# Fitting a nanobody to a rice ubiquitin-fold protein

How does a binder cover a surface where greasy side chains sit right beside charged ones? Burying the former is usually favorable, while taking water from the latter has a cost. That was the problem posed by a helix and its neighboring strands and loops on membrane-anchored ubiquitin-fold protein 3 from Oryza sativa subsp. japonica.

The target: MAGGKEPIEVKFRLFDGTDIGPSKYDPSTTVSALKEFILARWPQDKEITPKTVNDLKLINAGRILENNRTLAESRVPVGEVPGGVITMHVVVRPPQPDKNSEKQLANSPKQNRCGC

The starting nanobody: DVQLVESGGGLVQAGGSLRLSCAASGFTSSEYSMYWGRQAPGKGREWVSGINKKGNAKAYASSVKGRFTISRDNAKNTLYLQMNNLKPEDTALYYCARLRTGESLTRYWGQGTQVTVSS

Predicted structure:
């Protein structure tokens, strides 16, 4: 990091077009810390909910950012466009089936339940 | 039980300063990222500032960057927000929050402390 004092304004775009932010971050902020902030602000009404930093992938300008690097080390531009907000795309790891799933569930047919 | 208790709010003139505190209990705060949010009358909640577990990464809403400083003292389980050069639009109920890890993303919030900035 070249002594960057200028904050980087970043918004995070989720798959469904929802944005988190924008917010300002120092260039010394690590990618893992950004992911922590995304988790803290994750909307609760989403079908897929990441649980850890490792469930998230951040993409900036076509590059996947590495957890242990800072924004500066990841070459995220500082002050590149006056008034510009950097958009990073957030990809969530698909949830793994966390068990051998159900018990042998031969799925019995589900009935329609009108009482919904 | 997880509890977050905010304090330090009050009435202040524009240009003034306040320091908010958030005392955490029922969990080790150093294991969680934490943040301040606020809610002005008739508006939705607005995220204001966040800080990571170790306290070495901080983020701010654009409207407060340069005026507000978030910090934490993990030995005291306490989160702080120093607010300088306050403006009437900063008037809001300020609350702190943490991310629940593990089984859910349920966030815990405190009851808030009122900040009122008169012009």
């Amino acid at each position: 990091m070249a002594g960057g004092k200028e904050p980087i304004e970043v918004k995070f775009r989720l798959f469904d077009g929802t944005d988190i932010g924008p917010s300002k971050y120092d260039p010394s902020t690590t990618v893992s810390a950004l992911k922590e902030f995304i988790l803290a602000r994750w909307p609760q009404d989403k079908e897929i909910t990441p649980k850890t930093v490792n469930d998230l992938k951040l993409i900036n300008a076509g590059r996947i950012l590495e957890n242990n690097r800072t924004l500066a080390e990841s070459r995220v531009p500082v002050g590149e466009v006056p008034g510009g907000v950097i958009t990073m795309h957030v990809v969530v790891r698909p949830p793994q089936p966390d068990k051998n799933s159900e018990k042998q569930l031969a799925n019995s047919p589900k009935q329609n339940r009108c009482g919904c | 039980d997880v509890q977050l208790v905010e304090s330090g709010g009050g009435l202040v003139q524009a240009g003034g300063s306040l320091r908010l505190s958030c005392a955490a209990s029922g969990f080790t705060s150093s294991e969680y990222s934490m943040y301040w949010g606020r809610q002005a009358p008739g508006k939705g909640r607005e995220w204001v500032s966040g800080i990571n577990k170790k306290g070495n990464a901080k983020a701010y809403a654009s409207s407060v960057k340069g005026r507000f400083t978030i910090s934490r003292d993990n030995a005291k389980n306490t989160l702080y927000l120093q607010m300088n050069n306050l403006k009437p639009e900063d008037t809001a109920l300020y609350y702190c929050a943490r991310l629940r890890t593990g089984e859910s993303l349920t966030r815990y919030w405190g009851q808030g402390t009122q900040v009122t900035v008169s012009s």

Every structure and outcome here is a computed prediction, with no binding measurement behind it. Residues are numbered sequentially along each chain, not by an antibody scheme.

At the start, the binder's CDR loops and framework Trp47 met the target helix around Glu36 to Arg41, while binder Tyr60 paired backbone to backbone with target Lys24. Each mutant was made from the best design so far and compared with it.

## 1. S33G and K53S

We begin with two binder residues facing target Glu36: Ser33 in CDR1 hydrogen-bonded to it, and Lys53 in CDR2 grazed it. Shortening both ranked worse, and no reliable binding geometry emerged. The lost hydroxyl may have mattered, but this mutant could not separate the two substitutions.

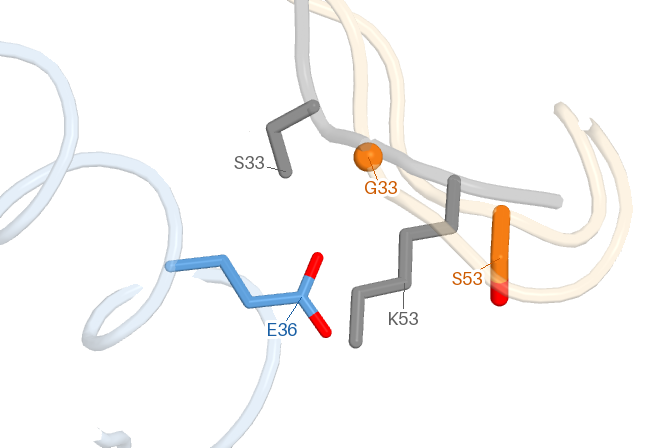
S33G and K53S with target Glu36, showing old side chains in gray, new ones in orange and target residues in blue. Each close-up shows one of several predicted models, with close polar atoms joined by dashes; the description keeps to bonds found in a majority of the models.

## 2. S33L

Next, leucine replaced Ser33, giving up the hydrogen bond to target Glu36. This ranked better and was carried forward. Leu33 lay against target Glu36, Phe37 and Ala40, suggesting that nonpolar contact with the helix was worth more than the polar bond.

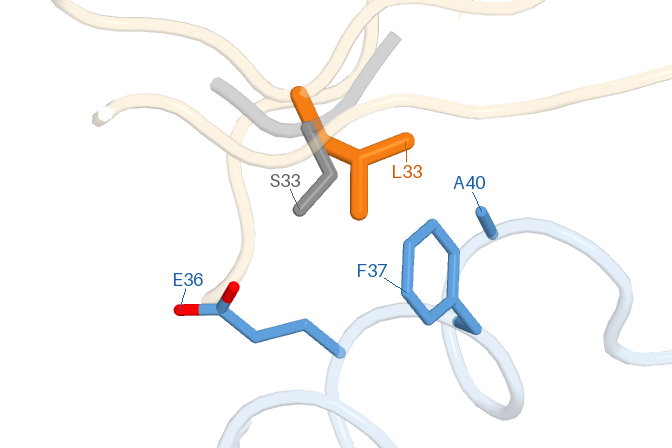
S33L with target Glu36, Phe37 and Ala40.

## 3. K53S

Lys53, in marginal contact with target Glu36, now became serine on its own. The ranking was about the same, so lysine stayed. Ser53 found no lasting partner, while binder Thr101 gained a hydrogen bond to Glu36 and binder Ser104 met target Lys51. This hinted that glycine caused the first mutant's loss, although the background had changed.

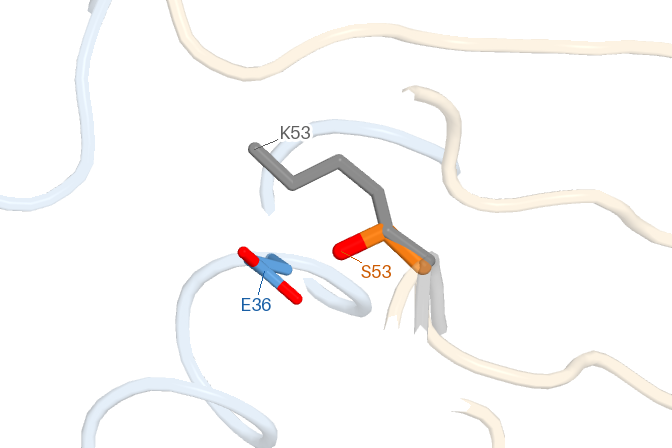
K53S with target Glu36.

## 4. T28N and L33E

In CDR1, Thr28, which had no steady partner, became asparagine, and the helix-facing Leu33 became glutamate. The pair was predicted to destabilize the complex greatly, left its geometry uncertain and was dropped. A carboxylate beside target Glu36 plausibly brought repulsion, though T28N was never tested alone.

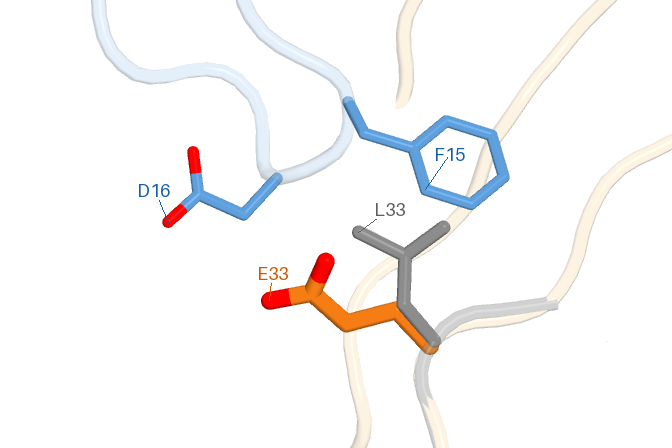
L33E with target Phe15 and Asp16, the old binder overlaid on the new pose.

## 5. T106Y

Tyrosine replaced Thr106, a CDR3 residue without consistent target contact. The mutant was expected to be a stronger binder and became the best design so far. The binder shifted on the target, yet Tyr106 had no steady partner either, so the contacts did not explain the gain.

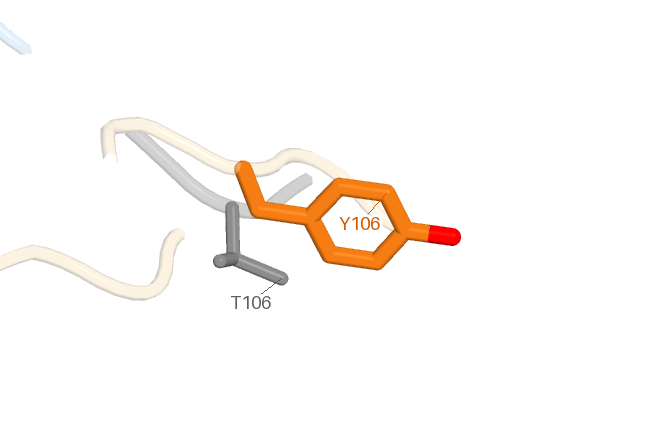
T106Y, with no target residue near enough to draw.

## 6. L33R

Leu33, now resting on target Glu36 and Phe37, became arginine. This ranked far worse, with no dependable pose, and leucine stayed. You might have expected a salt bridge to Glu36, but mutants with either charge here fared badly, probably because the spot beside Phe37 suited a nonpolar group.

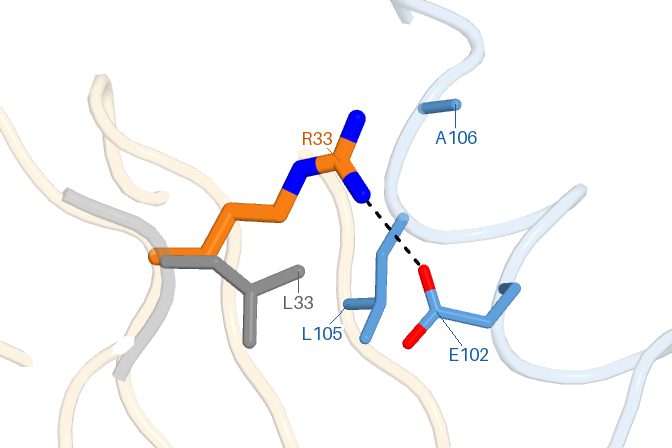
L33R with target Glu102, Leu105 and Ala106, the old binder overlaid on the new pose.

## 7. E103Y

Glu103 in CDR3, which brushed target Lys51, became tyrosine. A much weaker binder was predicted, and it was set aside. Tyr103 held no steady contact, and the pose moved. Binder Ala57 reached target Thr29 and binder Arg100 bonded to the target's Leu39 backbone, but binder Gly102 lost its backbone bond to Lys51, and binder Leu105 left target Leu39 and Thr49. That disturbed CDR3 grip may have outweighed the gains.

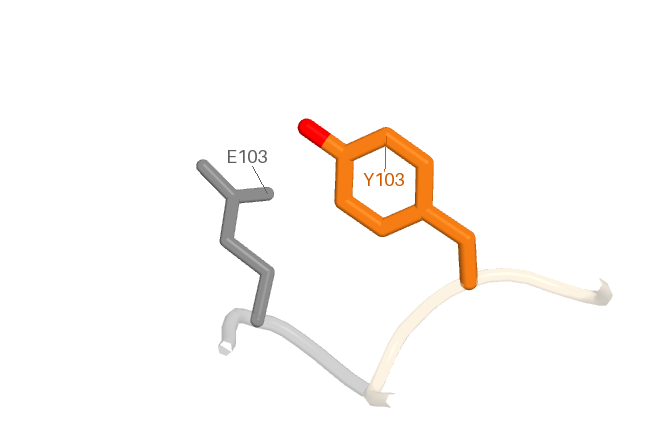
E103Y, the old binder overlaid on the new pose, with no target residue near enough to draw.

## 8. K58Y and G102Q

Binder Lys58, which skimmed target Lys24, Tyr25 and Phe37, became tyrosine, while Gly102, backbone-bonded to target Lys51, became glutamine. The mutant ranked far worse, could not be placed reliably and was dropped. Glycine allows backbone angles that CDR3 may have needed, but the bulky tyrosine could equally have been responsible.

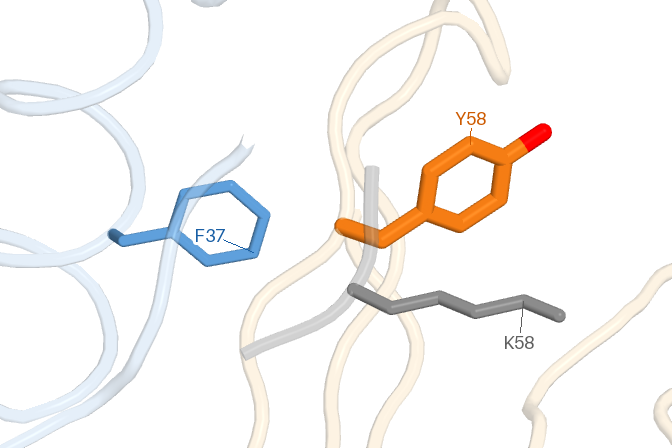
K58Y with target Phe37.

## 9. R107Y

Tyrosine replaced binder Arg107, which hydrogen-bonded to the target backbone at Leu39, Ala40 and Trp42. Severe destabilization was predicted, with no trustworthy pose, so arginine remained. Its guanidinium group can serve several carbonyls at the end of a helix, which a tyrosine hydroxyl probably could not match.

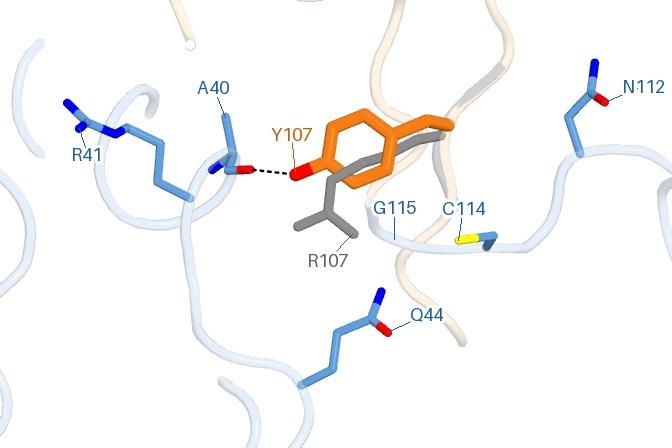
R107Y with target residues including Ala40, Arg41 and Gln44, the old binder overlaid on the new pose.

## 10. Y35W

Binder Tyr35, seated against target Ala40, became tryptophan. The ranking fell sharply, the binding geometry was unresolved, and tyrosine was kept. Alanine lets a partner come close to the helix, so there may have been no room for a larger ring.

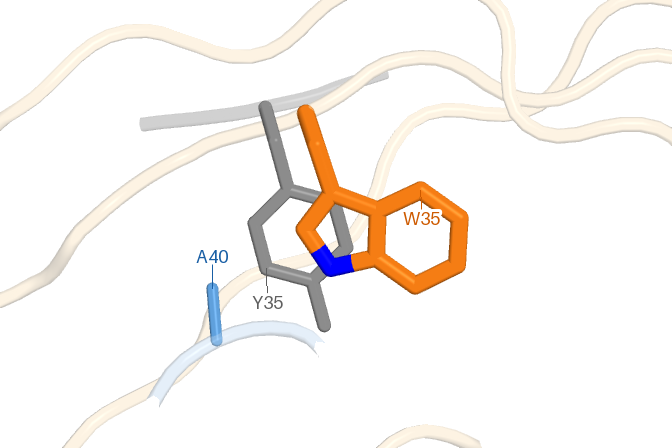
Y35W with target Ala40.

## 11. A57F

In CDR2, phenylalanine replaced Ala57, which touched target Phe37. This mutant was expected to bind much more weakly and was not kept. No convincing pose appeared; the added ring perhaps crowded a space that a methyl group already filled.

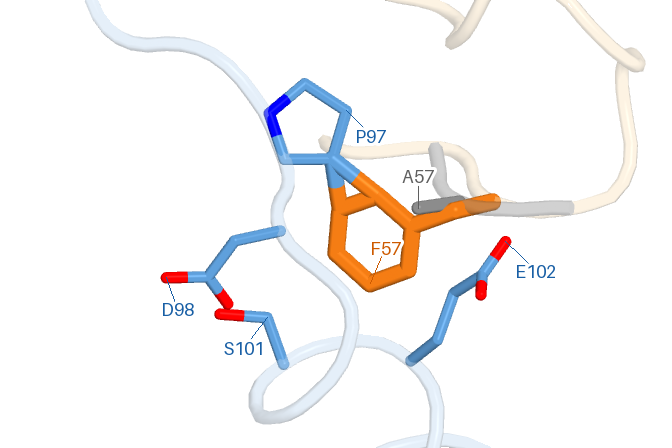
A57F with target Pro97, Asp98, Ser101 and Glu102, the old binder overlaid on the new pose.

## 12. A57S and E103G

Here binder Ala57, against target Phe37, became serine, and Glu103, at the edge of target Lys51, became glycine. Together they ranked far worse, gave no settled pose and were discarded. A hydroxyl against an aromatic ring, a floppier CDR3, or both could have been the cause.

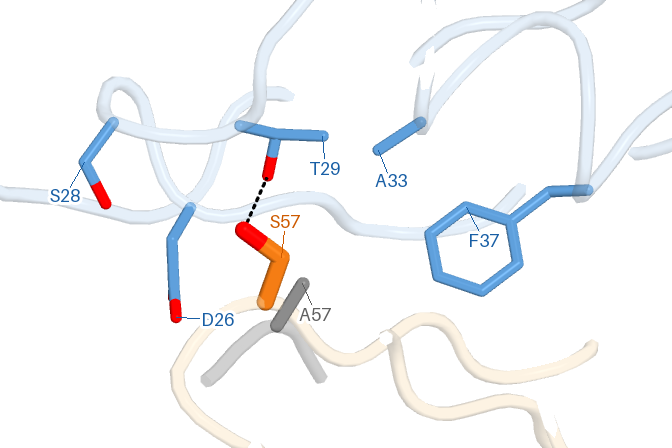
A57S with target Asp26, Ser28, Thr29, Ala33 and Phe37.

## 13. N52P and K58T

In CDR2, proline replaced Asn52, a hydrogen-bond partner of target Glu36, and threonine replaced Lys58, which lightly touched target Lys24, Tyr25 and Phe37. The pair was predicted to stabilize the complex, and both were carried forward.

Pro52 nestled against target Ala33 and Phe37, while Thr58 only grazed target Lys24, Tyr25 and Asp26. Binder Trp47 also reached Phe37, and binder Lys53 formed a salt bridge with Glu36. As at position 33, trading a polar bond for nonpolar contact may have helped, but neither substitution was isolated.

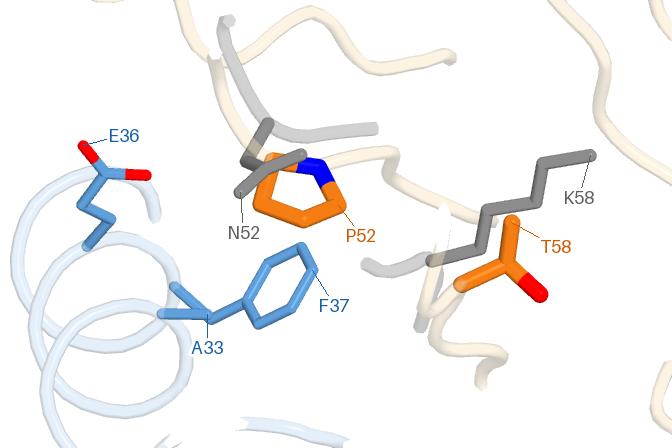
N52P and K58T with target Ala33, Glu36 and Phe37.

## 14. K53N and R107I

Binder Lys53, now salt-bridged to target Glu36, became asparagine, and Arg107, bonded to the target backbone, became isoleucine. The result ranked far worse and was dropped, its pose uncertain. Asparagine lacks the charge and isoleucine's side chain donates no hydrogen bonds, so either loss could have contributed.

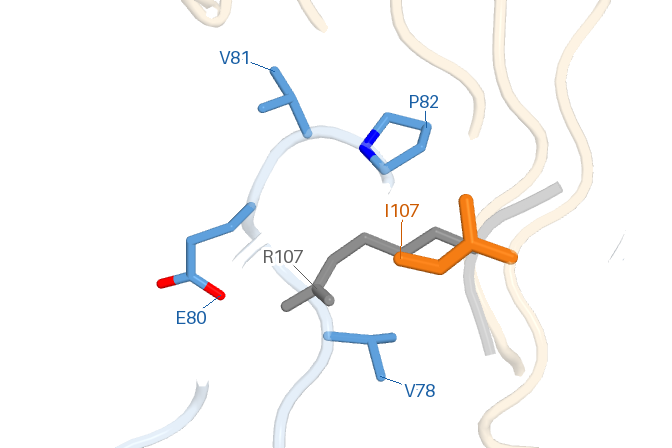
R107I with target Val78, Glu80, Val81 and Pro82, the old binder overlaid on the new pose.

## 15. T101L and E103W

In CDR3, Thr101, loosely touching target Leu39, Lys51 and Thr52, became leucine, and Glu103, brushing Lys51, became tryptophan. Predicted binding was far weaker, so neither was kept. Leu101 met target Glu36 and Leu39, while binder Trp103, Ser104 and Arg100 reached the target's tail at Gln111, Cys114 and Cys116, respectively. Binder Leu105 again lost target Leu39 and Thr49, and contacts with a possibly mobile tail may have been poor compensation.

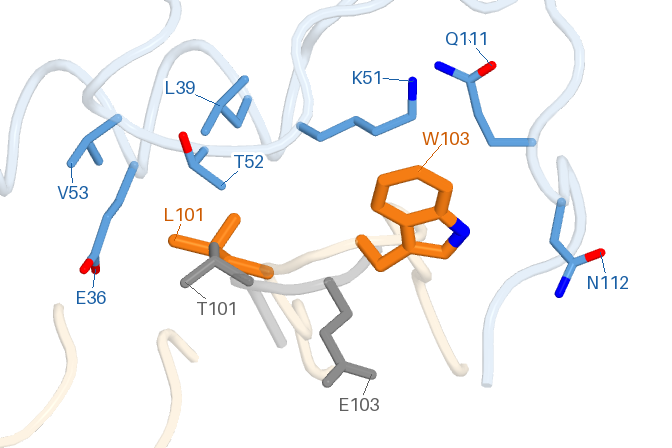
T101L and E103W with target residues including Glu36, Leu39, Lys51 and Gln111.

## 16. E103I

Isoleucine alone then replaced Glu103, still in glancing contact with target Lys51. The ranking was essentially unchanged, and glutamate stayed. Ile103 touched target Gln104 and Asn107, binder Tyr35 and Arg45 reached the target's tail, and binder Ser62 lost its bond to the target's Pro22 backbone. The negative charge at 103 therefore seemed dispensable, and earlier losses may have reflected side-chain shape or accompanying substitutions.

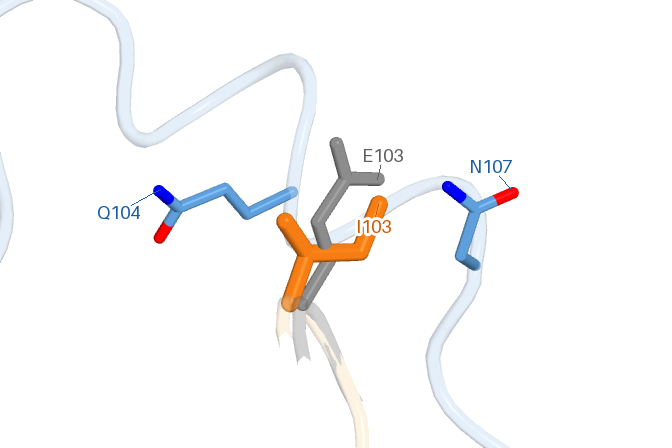
E103I with target Gln104 and Asn107, the old binder overlaid on the new pose.

## 17. P52N and R107K

Binder Pro52, against target Ala33 and Phe37, returned to asparagine, and Arg107, bonded to the target's Leu39, Ala40 and Trp42 backbone, became lysine. The mutant ranked far worse, lacked a credible pose and was dropped. Lysine kept the charge but not arginine's spread of donors, which may have mattered, as may the removal of proline.

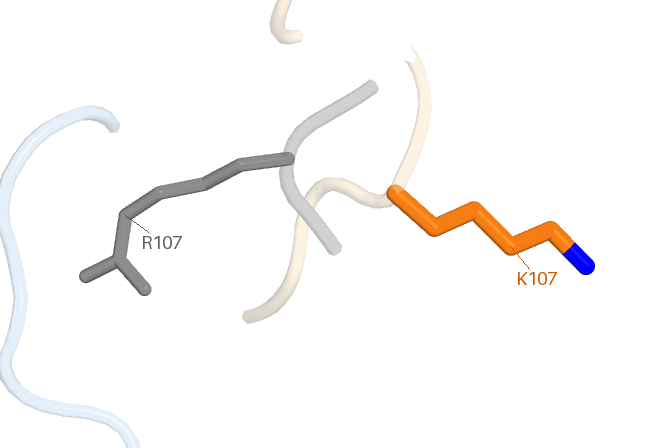
R107K, the old binder overlaid on the new pose, with no target residue near enough to draw.

## What the target asked of a binder

The best design overall was mutant 13, carrying S33L, N52P, K58T and T106Y. It ranked far better than the start, with moderate confidence in its predicted interface.

Its sequence: DVQLVESGGGLVQAGGSLRLSCAASGFTSSEYLMYWGRQAPGKGREWVSGIPKKGNATAYASSVKGRFTISRDNAKNTLYLQMNNLKPEDTALYYCARLRTGESLYRYWGQGTQVTVSS

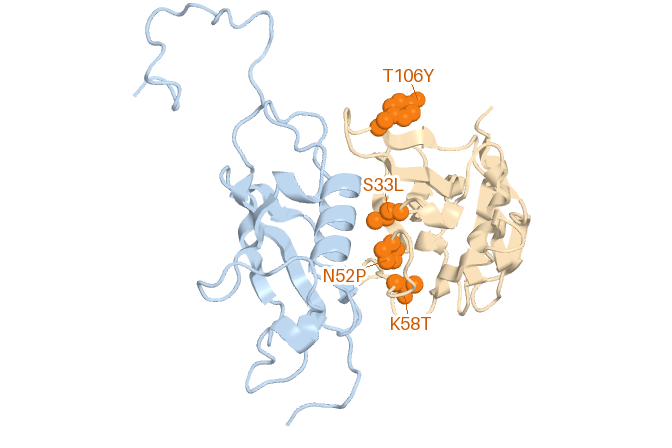
The whole final complex, with the target pale blue, the binder pale orange and side chains that differ from the start as orange spheres.

So what should you take away? The predictions favored compact nonpolar residues, binder Leu33, Pro52 and Ala59, around target Phe37, with binder Tyr35, Trp47, Leu99 and Leu105 covering more of the helix. Around that patch, they favored designs that kept hydrogen bonds to the target backbone from binder Tyr60, Gly102 and Arg107. Binder Lys53 offered target Glu36 a countercharge, though its own value was unproven, and Tyr106 helped for reasons the contacts left open.

The predictions argued against charge at binder position 33, larger rings at 35, aromatics at 57 or 103, and replacing Arg107, although some of that evidence came from paired substitutions. Above all, they favored a snug nonpolar fit on the helix, with CDR3 left in place to hold the target's backbone.